# Designing a nanobody against ribosomal protein eL22z

The target was the eukaryotic large ribosomal subunit protein eL22z: MSRGGAAVAKGKKKGVSFTIDCSKPVDDKIMEIASLEKFLQERIKVGGKAGALGDSVTITREKSKITVTADGQFSKRYLKYLTKKYLKKHNVRDWLRVIAANKDRNLYELRYFNIAENEGEEED

The starting binder was this nanobody, numbered sequentially along its chain: QVQLVESGGALVQPGGSLRLSCAASGFTISRGLFRWYRQAPGKEREWVAGMLVAIDRPSYEDSVKGRFTISRDDARNTVYLQMNSLKPEDTAVYYCNVLVGGEYWGQGTQVTVSS

A model of the two together, with the target as the first chain:
């Protein structure tokens, strides 16, 4: 039994990760996941500079999900904002909403808009 | 292979109507997002209308709402754009577009609204 008891240096809080599940529009063939990944690589700002992710922001893709991992200033709301801009750029915003998953605070889902629940002039 | 062929473009007077057709081949229109775009001389191509087939739901650019209607006929594998109350500013080449595992464009059809 080895007990290499090295003192653990005080570390900063680990980075945050947020995931966008794009399964619905990808399965319906109206969205390519690589297109969203590229958009995020180009538009996420680090230190006020878009597209300069370095080692501060990592974007990974698994099937129809994209995960953004950041060790600095990066909010779930910022990810939602950028994702909405992507949907608008590609003229799909009228059909797709970015919805927080009910059991996972770090997960968004792209869902089709349910008109029965009109939230007015929402800006979310 | 996926192909889209537009037809129905014509010269019409202001206030007139036209129906554009977009005949699809190489796939069935049971899936995808169908869109109409237009490009006026010297301008960028702009989105006009779309139909998400999965939920059978259209959407329109503000300047054409109430005047244009997108629809489809699955038996003929064809998408339509009914254009009413046409104005000179509707003059453009109209393109059919579909997202269905990729993005595909037709060759365009000319609509001219002029007296």
């Amino acid at each position: 039994m080895s007990r290499g008891g090295a003192a653990v240096a005080k570390g900063k809080k680990k980075g945050v990760s947020f995931t966008i599940d794009c399964s619905k529009p990808v399965d319906d063939k109206i969205m390519e996941i690589a297109s969203l990944e590229k958009f995020l690589q180009e538009r996420i700002k680090v230190g006020g500079k878009a597209g300069a992710l370095g080692d501060s922001v990592t974007i990974t893709r698994e099937k129809s999900k994209i995960t953004v991992t950041a060790d600095g200033q990066f909010s779930k709301r910022y990810l939602k904002y950028l994702t909405k801009k992507y949907l608008k750029k590609h003229n799909v915003r009228d059909w797709l909403r970015v919805i927080a998953a009910n059991k996972d605070r770090n997960l968004y889902e792209l869902r089709y808009f349910n008109i029965a629940e009109n939230e007015g002039e929402e800006e979310d | 292979q996926v192909q889209l062929v537009e037809s129905g473009g014509a010269l019409v007077q202001p206030g007139g109507s036209l129906r554009l057709s977009c005949a699809a081949s190489g796939f069935t229109i049971s899936r995808g997002l169908f869109r109409w775009y237009r490009q006026a001389p010297g301008k960028e191509r702009e989105w006009v209308a779309g139909m998400l087939v999965a939920i059978d739901r259209p959407s329109y650019e503000d300047s054409v709402k109430g005047r244009f209607t997108i629809s489809r006929d699955d038996a003929r594998n064809t998408v339509y754009l009914q254009m009413n109350s046409l104005k000179p500013e509707d003059t453009a080449v109209y393109y059919c577009n579909v997202l269905v595992g990729g993005e595909y464009w037709g060759q365009g059809t000319q609509v001219t609204v002029s007296s």

Every structure and binding change here came from a computational model's predictions, and none was measured.

## CDR1 and its neighbors

Our model estimated that L99R, in the binder's CDR3, diminished binding. L99 had rested against the target's I30, and the mutant could not be placed reliably. A charged arginine may have been a poor substitute in that hydrophobic pairing. The starting design remained the baseline.

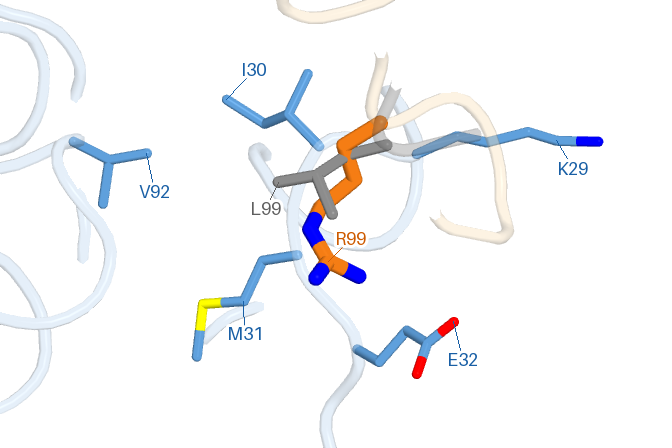
L99R near target residues K29, I30, M31, E32 and V92, with the old side chain in gray, the new one in orange and the target's residues in blue. Only one of the repeated predictions is pictured each time, with dashes for its possible hydrogen bonds; the text follows the consensus of the predictions, so the two can differ.

Binding was evaluated for G32D/G50I/G101S, which was predicted to hurt it badly. The binder's G32 (CDR1) had grazed the target's D28 and I30, G50 (CDR2) had grazed W95, and G101 (CDR3) had made a backbone hydrogen bond with K29. Replacing glycines can crowd an interface, but no dependable structure emerged to show whether that happened.

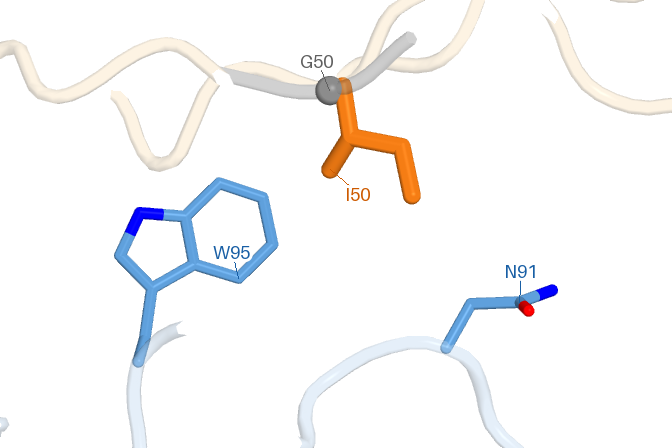
G50I beside the target's N91 and W95.

Relative to the baseline, R31Y/P58T/E103D made the nanobody a poorer predicted binder. Its R31 had hydrogen-bonded to the backbone of the target's D27, despite lying near the similarly charged K29. P58 had only brushed the target's W95, and E103 had no consistent contact. The mutant's position was uncertain, leaving the cause open.

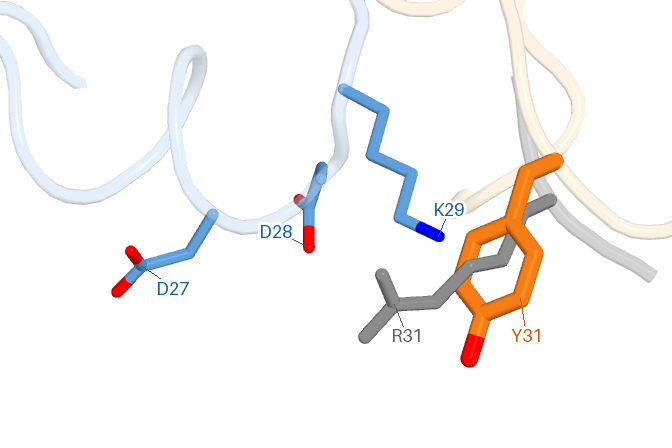
R31Y with the target's D27, D28 and K29.

Predicted affinity following G32S turned out lower. The serine still skimmed the target's I30 but no longer D28, and the binder's A54 lost its contact with the target's Y112. Since even this small side chain carried a cost, the loop may have depended on glycine's compactness or flexibility.

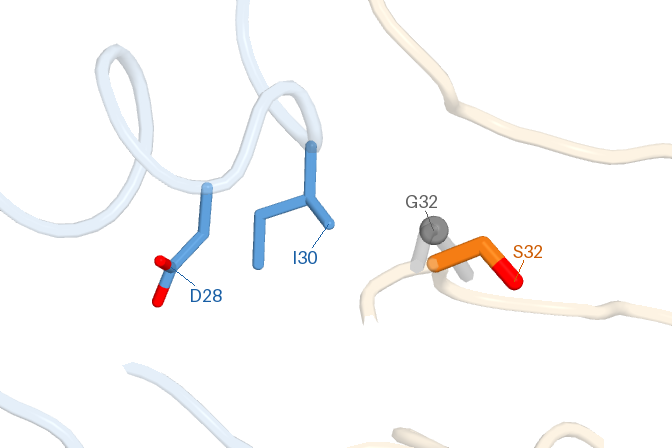
G32S next to the target's D28 and I30.

As a result of R31Q/G32K, a great deal of predicted affinity was lost. The pair replaced the arginine that bonded to the target's D27 and put a long, charged side chain where glycine had been. That fit a preference for glycine at binder position 32, though the model found no reliable arrangement and either substitution could have contributed.

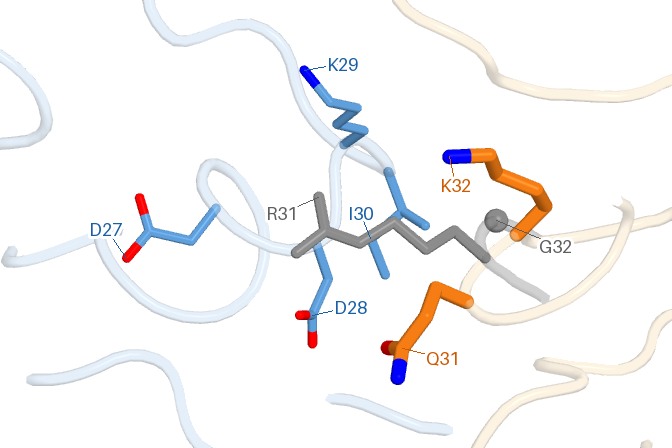
R31Q/G32K laid onto the baseline's pose, with the target's D27, D28, K29 and I30.

If I had to sum up the prediction for L33V in a word, it would be "worse." In CDR1, L33 had nestled among the target's I30, V92 and W95. Valine is also hydrophobic, but it is shorter and branches nearer the backbone, so it may have filled that patch poorly. The model could not settle on a bound structure.

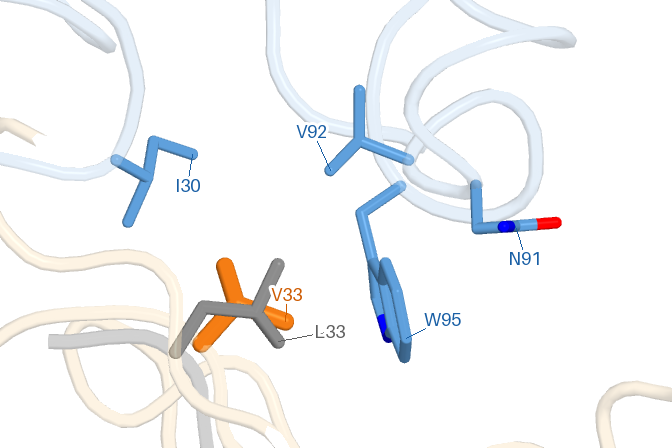
L33V among the target's I30, N91, V92 and W95.

## The loops around target residues K29 and W95

Our model estimated that V100W boosted binding. Valine at this CDR3 position had hardly reached the target's K29, whereas tryptophan lay against it. A broad ring can cover the hydrocarbon stretch of a lysine and interact favorably with its charge, which may explain the gain. This mutant became the baseline.

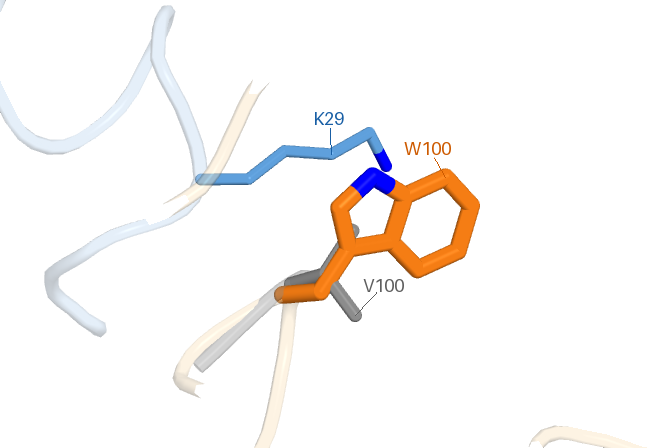
V100W alongside the target's K29.

Binding was evaluated for R35L/I55M, which the model expected to weaken it sharply. The binder's R35 had hydrogen-bonded to the backbone of the target's H90, and I55, in CDR2, had leaned on the target's Y112. Leucine's side chain cannot make such a bond, a plausible cost, but the two effects were inseparable and the mutant's placement was doubtful.

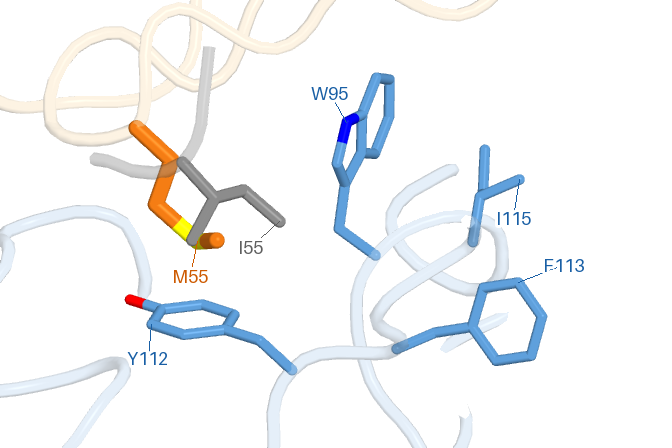
I55M with the target's W95, Y112, F113 and I115.

Relative to the baseline, R31G/L33P/I55T gave a far poorer predicted binder, with no trustworthy structure. It removed the arginine lying along the target's D27, D28 and K29, replaced the leucine in the I30, V92 and W95 patch, and shortened the side chain facing Y112. Proline might also have distorted CDR1, but no single substitution could be blamed.

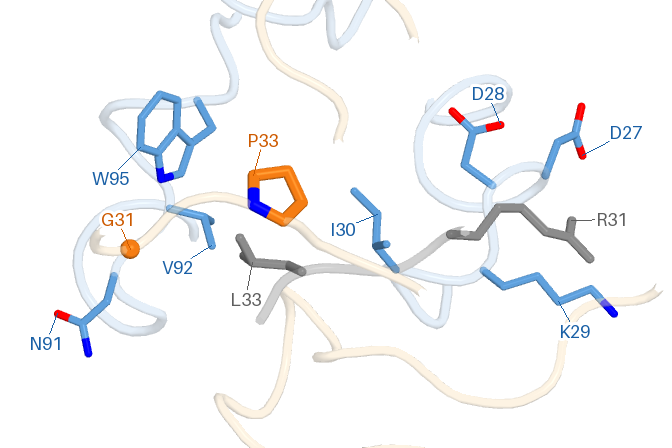
L33P and R31G near the target's D27, D28, K29, I30, N91, V92 and W95.

Predicted affinity following L99R, now on the baseline carrying W100, turned out lower. This time the arginine could be placed: it kept the contact with the target's I30 and also reached H90, forming a hydrogen bond. Those added contacts did not explain the decline. Perhaps they failed to repay the cost of partly burying a charge.

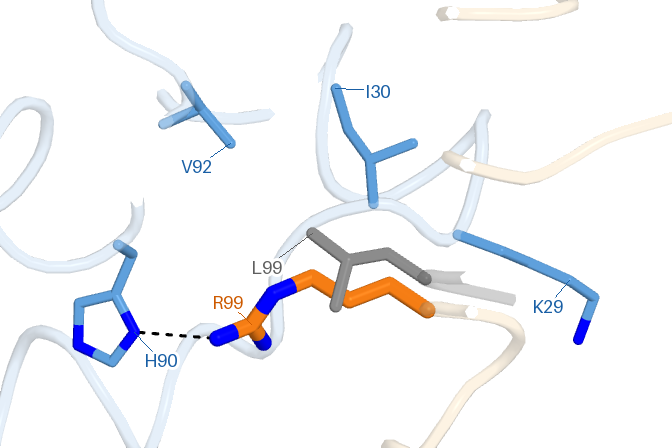
L99R with the target's K29, I30, H90 and V92.

As a result of G50I alone, much predicted affinity was lost. The binder's glycine had sat at the very edge of contact with the target's W95, and the mutant had no convincing fit. There was probably too little room for a branched side chain, which could also account for the earlier G32D/G50I/G101S result.

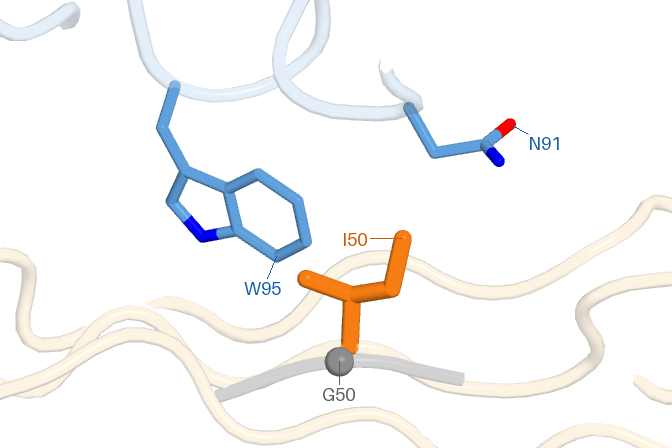
G50I laid onto the baseline's pose, beside the target's N91 and W95.

In a word, the forecast for L33G/S59M was "worse." Glycine gave up leucine's hold on the target's V92 and W95 and only grazed I30. In CDR2, methionine stayed against the target's D94 and W95 but lacked serine's hydrogen bond to D94. Meanwhile, the binder's I55 gained contact with W95 as R57 stopped leaning on it. Lost hydrophobic cover and the missing bond were both plausible causes.

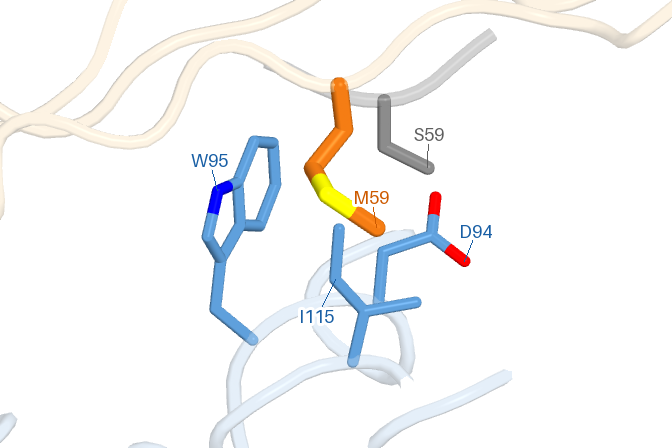
S59M near the target's D94, W95 and I115.

Our model estimated that R31K/W100L/G101S left binding about the same. The binder's K31 preserved the hydrogen bond to the target's D27 and the contacts with D28 and K29. L100 lay against K29 and added a backbone hydrogen bond to it, while S101 retained glycine's. A ring at position 100 was apparently not essential in this combination. The baseline kept R31, W100 and G101.

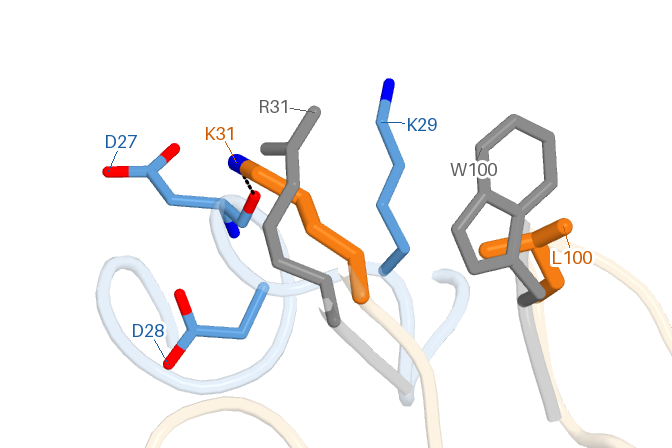
R31K and W100L with the target's D27, D28 and K29.

## CDR2 and the surrounding contacts

Binding was evaluated for V53P/A54I, which was predicted to help. The binder's A54 had only skimmed the target's D28 and Y112, and the larger isoleucine settled against both. Position 53 made no steady contact before or after, though proline may have stiffened the loop. The gain came even as the binder's R31 lost its bond to D27 and moved away from K29, perhaps easing charge repulsion. Both substitutions joined the baseline.

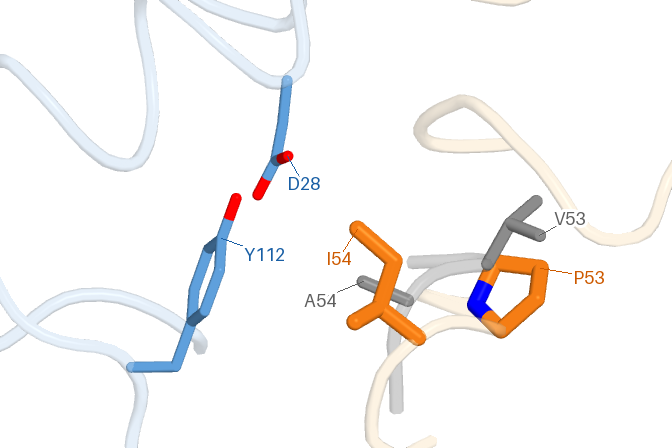
A54I and V53P near the target's D28 and Y112.

Relative to that baseline, I55T/P58T/W100Y made a better predicted binder. T55 kept isoleucine's contact with the target's Y112, Y100 kept tryptophan's with K29, and T58 lightly touched W95, which proline had not consistently reached. Such similar contacts did little to explain the improvement. All three were carried forward, although I55T and P58T had each appeared in a poorer mutant earlier.

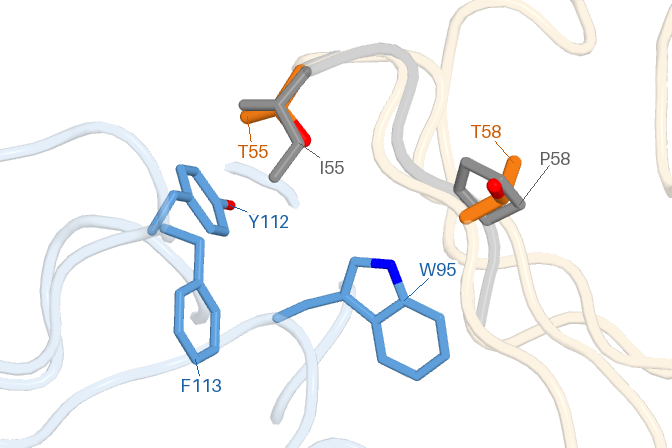
I55T and P58T with the target's W95, Y112 and F113.

Predicted affinity following L33F/G101R turned out far lower, and the mutant could not be positioned with confidence. Phenylalanine may have been too bulky for leucine's place among the target's I30, V92 and W95. Arginine, meanwhile, brought a positive charge to the position whose backbone had bonded to the target's positively charged K29. Either could have been responsible.

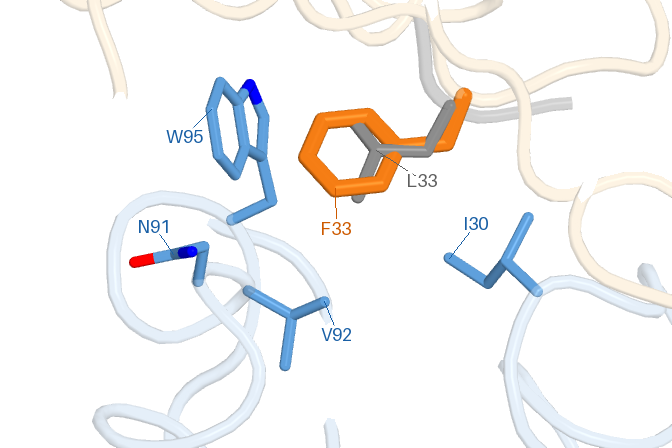
L33F laid onto the baseline's pose, among the target's I30, N91, V92 and W95.

As a result of R57H, predicted affinity was neither appreciably gained nor lost. Histidine reproduced arginine's hydrogen bond to the backbone of the target's D94, its backbone bond to W95, and its contacts with W95 and F113. This CDR2 position seemed to need a flat, hydrogen-bonding group more than a full positive charge. The baseline retained R57.

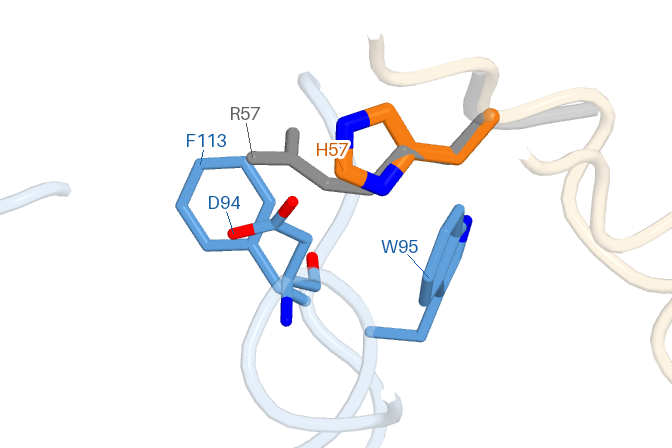
R57H against the target's D94, W95 and F113.

## The binder near target residues K29 to E32

My short summary of the prediction for G32Y/G101E/G102H would be "much worse." The binder's G32 and G102 had just brushed the target's I30 and E32, respectively, while G101 had bonded to the K29 backbone. Larger side chains may have crowded or reshaped both loops, but there was no credible structure to check.

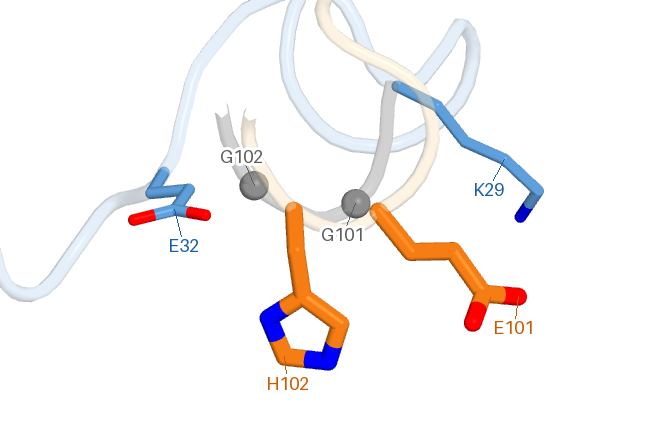
G101E and G102H near the target's K29 and E32.

Our model estimated that L33F/M51N greatly diminished binding. Phenylalanine still met the target's I30, V92 and W95, asparagine grazed W95 as methionine had, and the binder's L52 gained contact with I30. The contacts therefore offered no explanation. The ring may have fit awkwardly, or a polar residue at position 51 may have unsettled the nanobody itself.

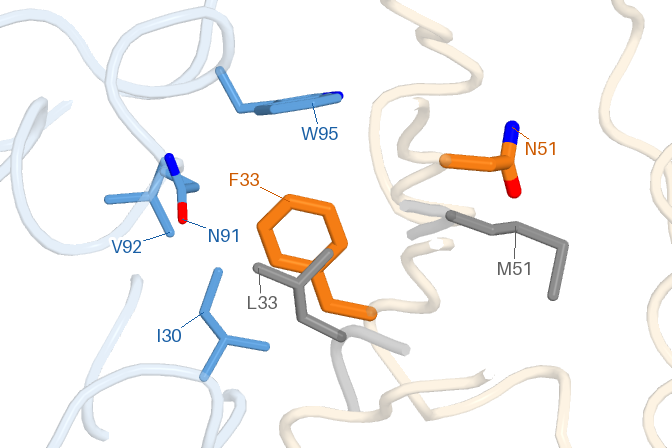
L33F and M51N with the target's I30, N91, V92 and W95.

## The whole interface

The best design carried V53P/A54I/I55T/P58T/V100Y: QVQLVESGGALVQPGGSLRLSCAASGFTISRGLFRWYRQAPGKEREWVAGMLPITDRTSYEDSVKGRFTISRDDARNTVYLQMNSLKPEDTAVYYCNVLYGGEYWGQGTQVTVSS

It was predicted to bind far better than the starting nanobody, with moderate confidence in the modelled interface.

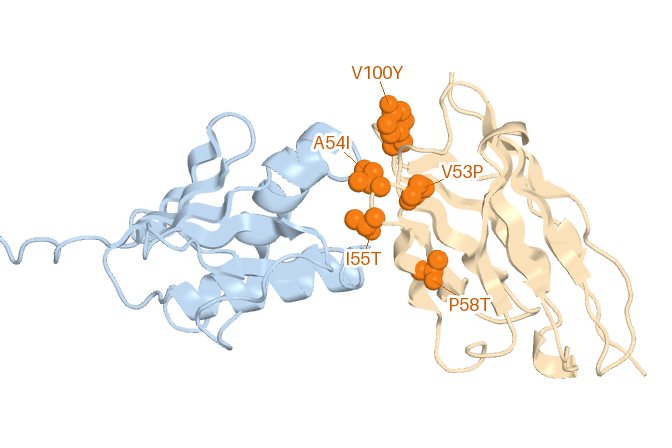
The final complex, with the target in pale blue, the binder in pale orange and the side chains that differ from the start as orange spheres.

The predictions favored hydrophobic cover for the target's I30, V92 and W95, supplied by the binder's L33 with help from L99, L52 and the framework's W47. Polar partners surrounded that patch: the binder's R35 bonded to the H90 and N91 backbone, Y37 to N91, and S59 to D94. Arginine or histidine at binder position 57 served both the D94 backbone and the rings of W95 and F113.

The gains came around the edges. The model favored a side chain larger than valine at binder position 100, lying against the target's K29 beside G101's backbone bond. It also favored I54 against D28, with L52 and T55 against Y112, although the CDR2 substitutions were only ever favorable in groups.

The predictions argued against adding bulk at the binder's G32 or G50, placing arginine at 99, or replacing L33. Every mutant that changed that leucine fared worse, though only valine was tried alone.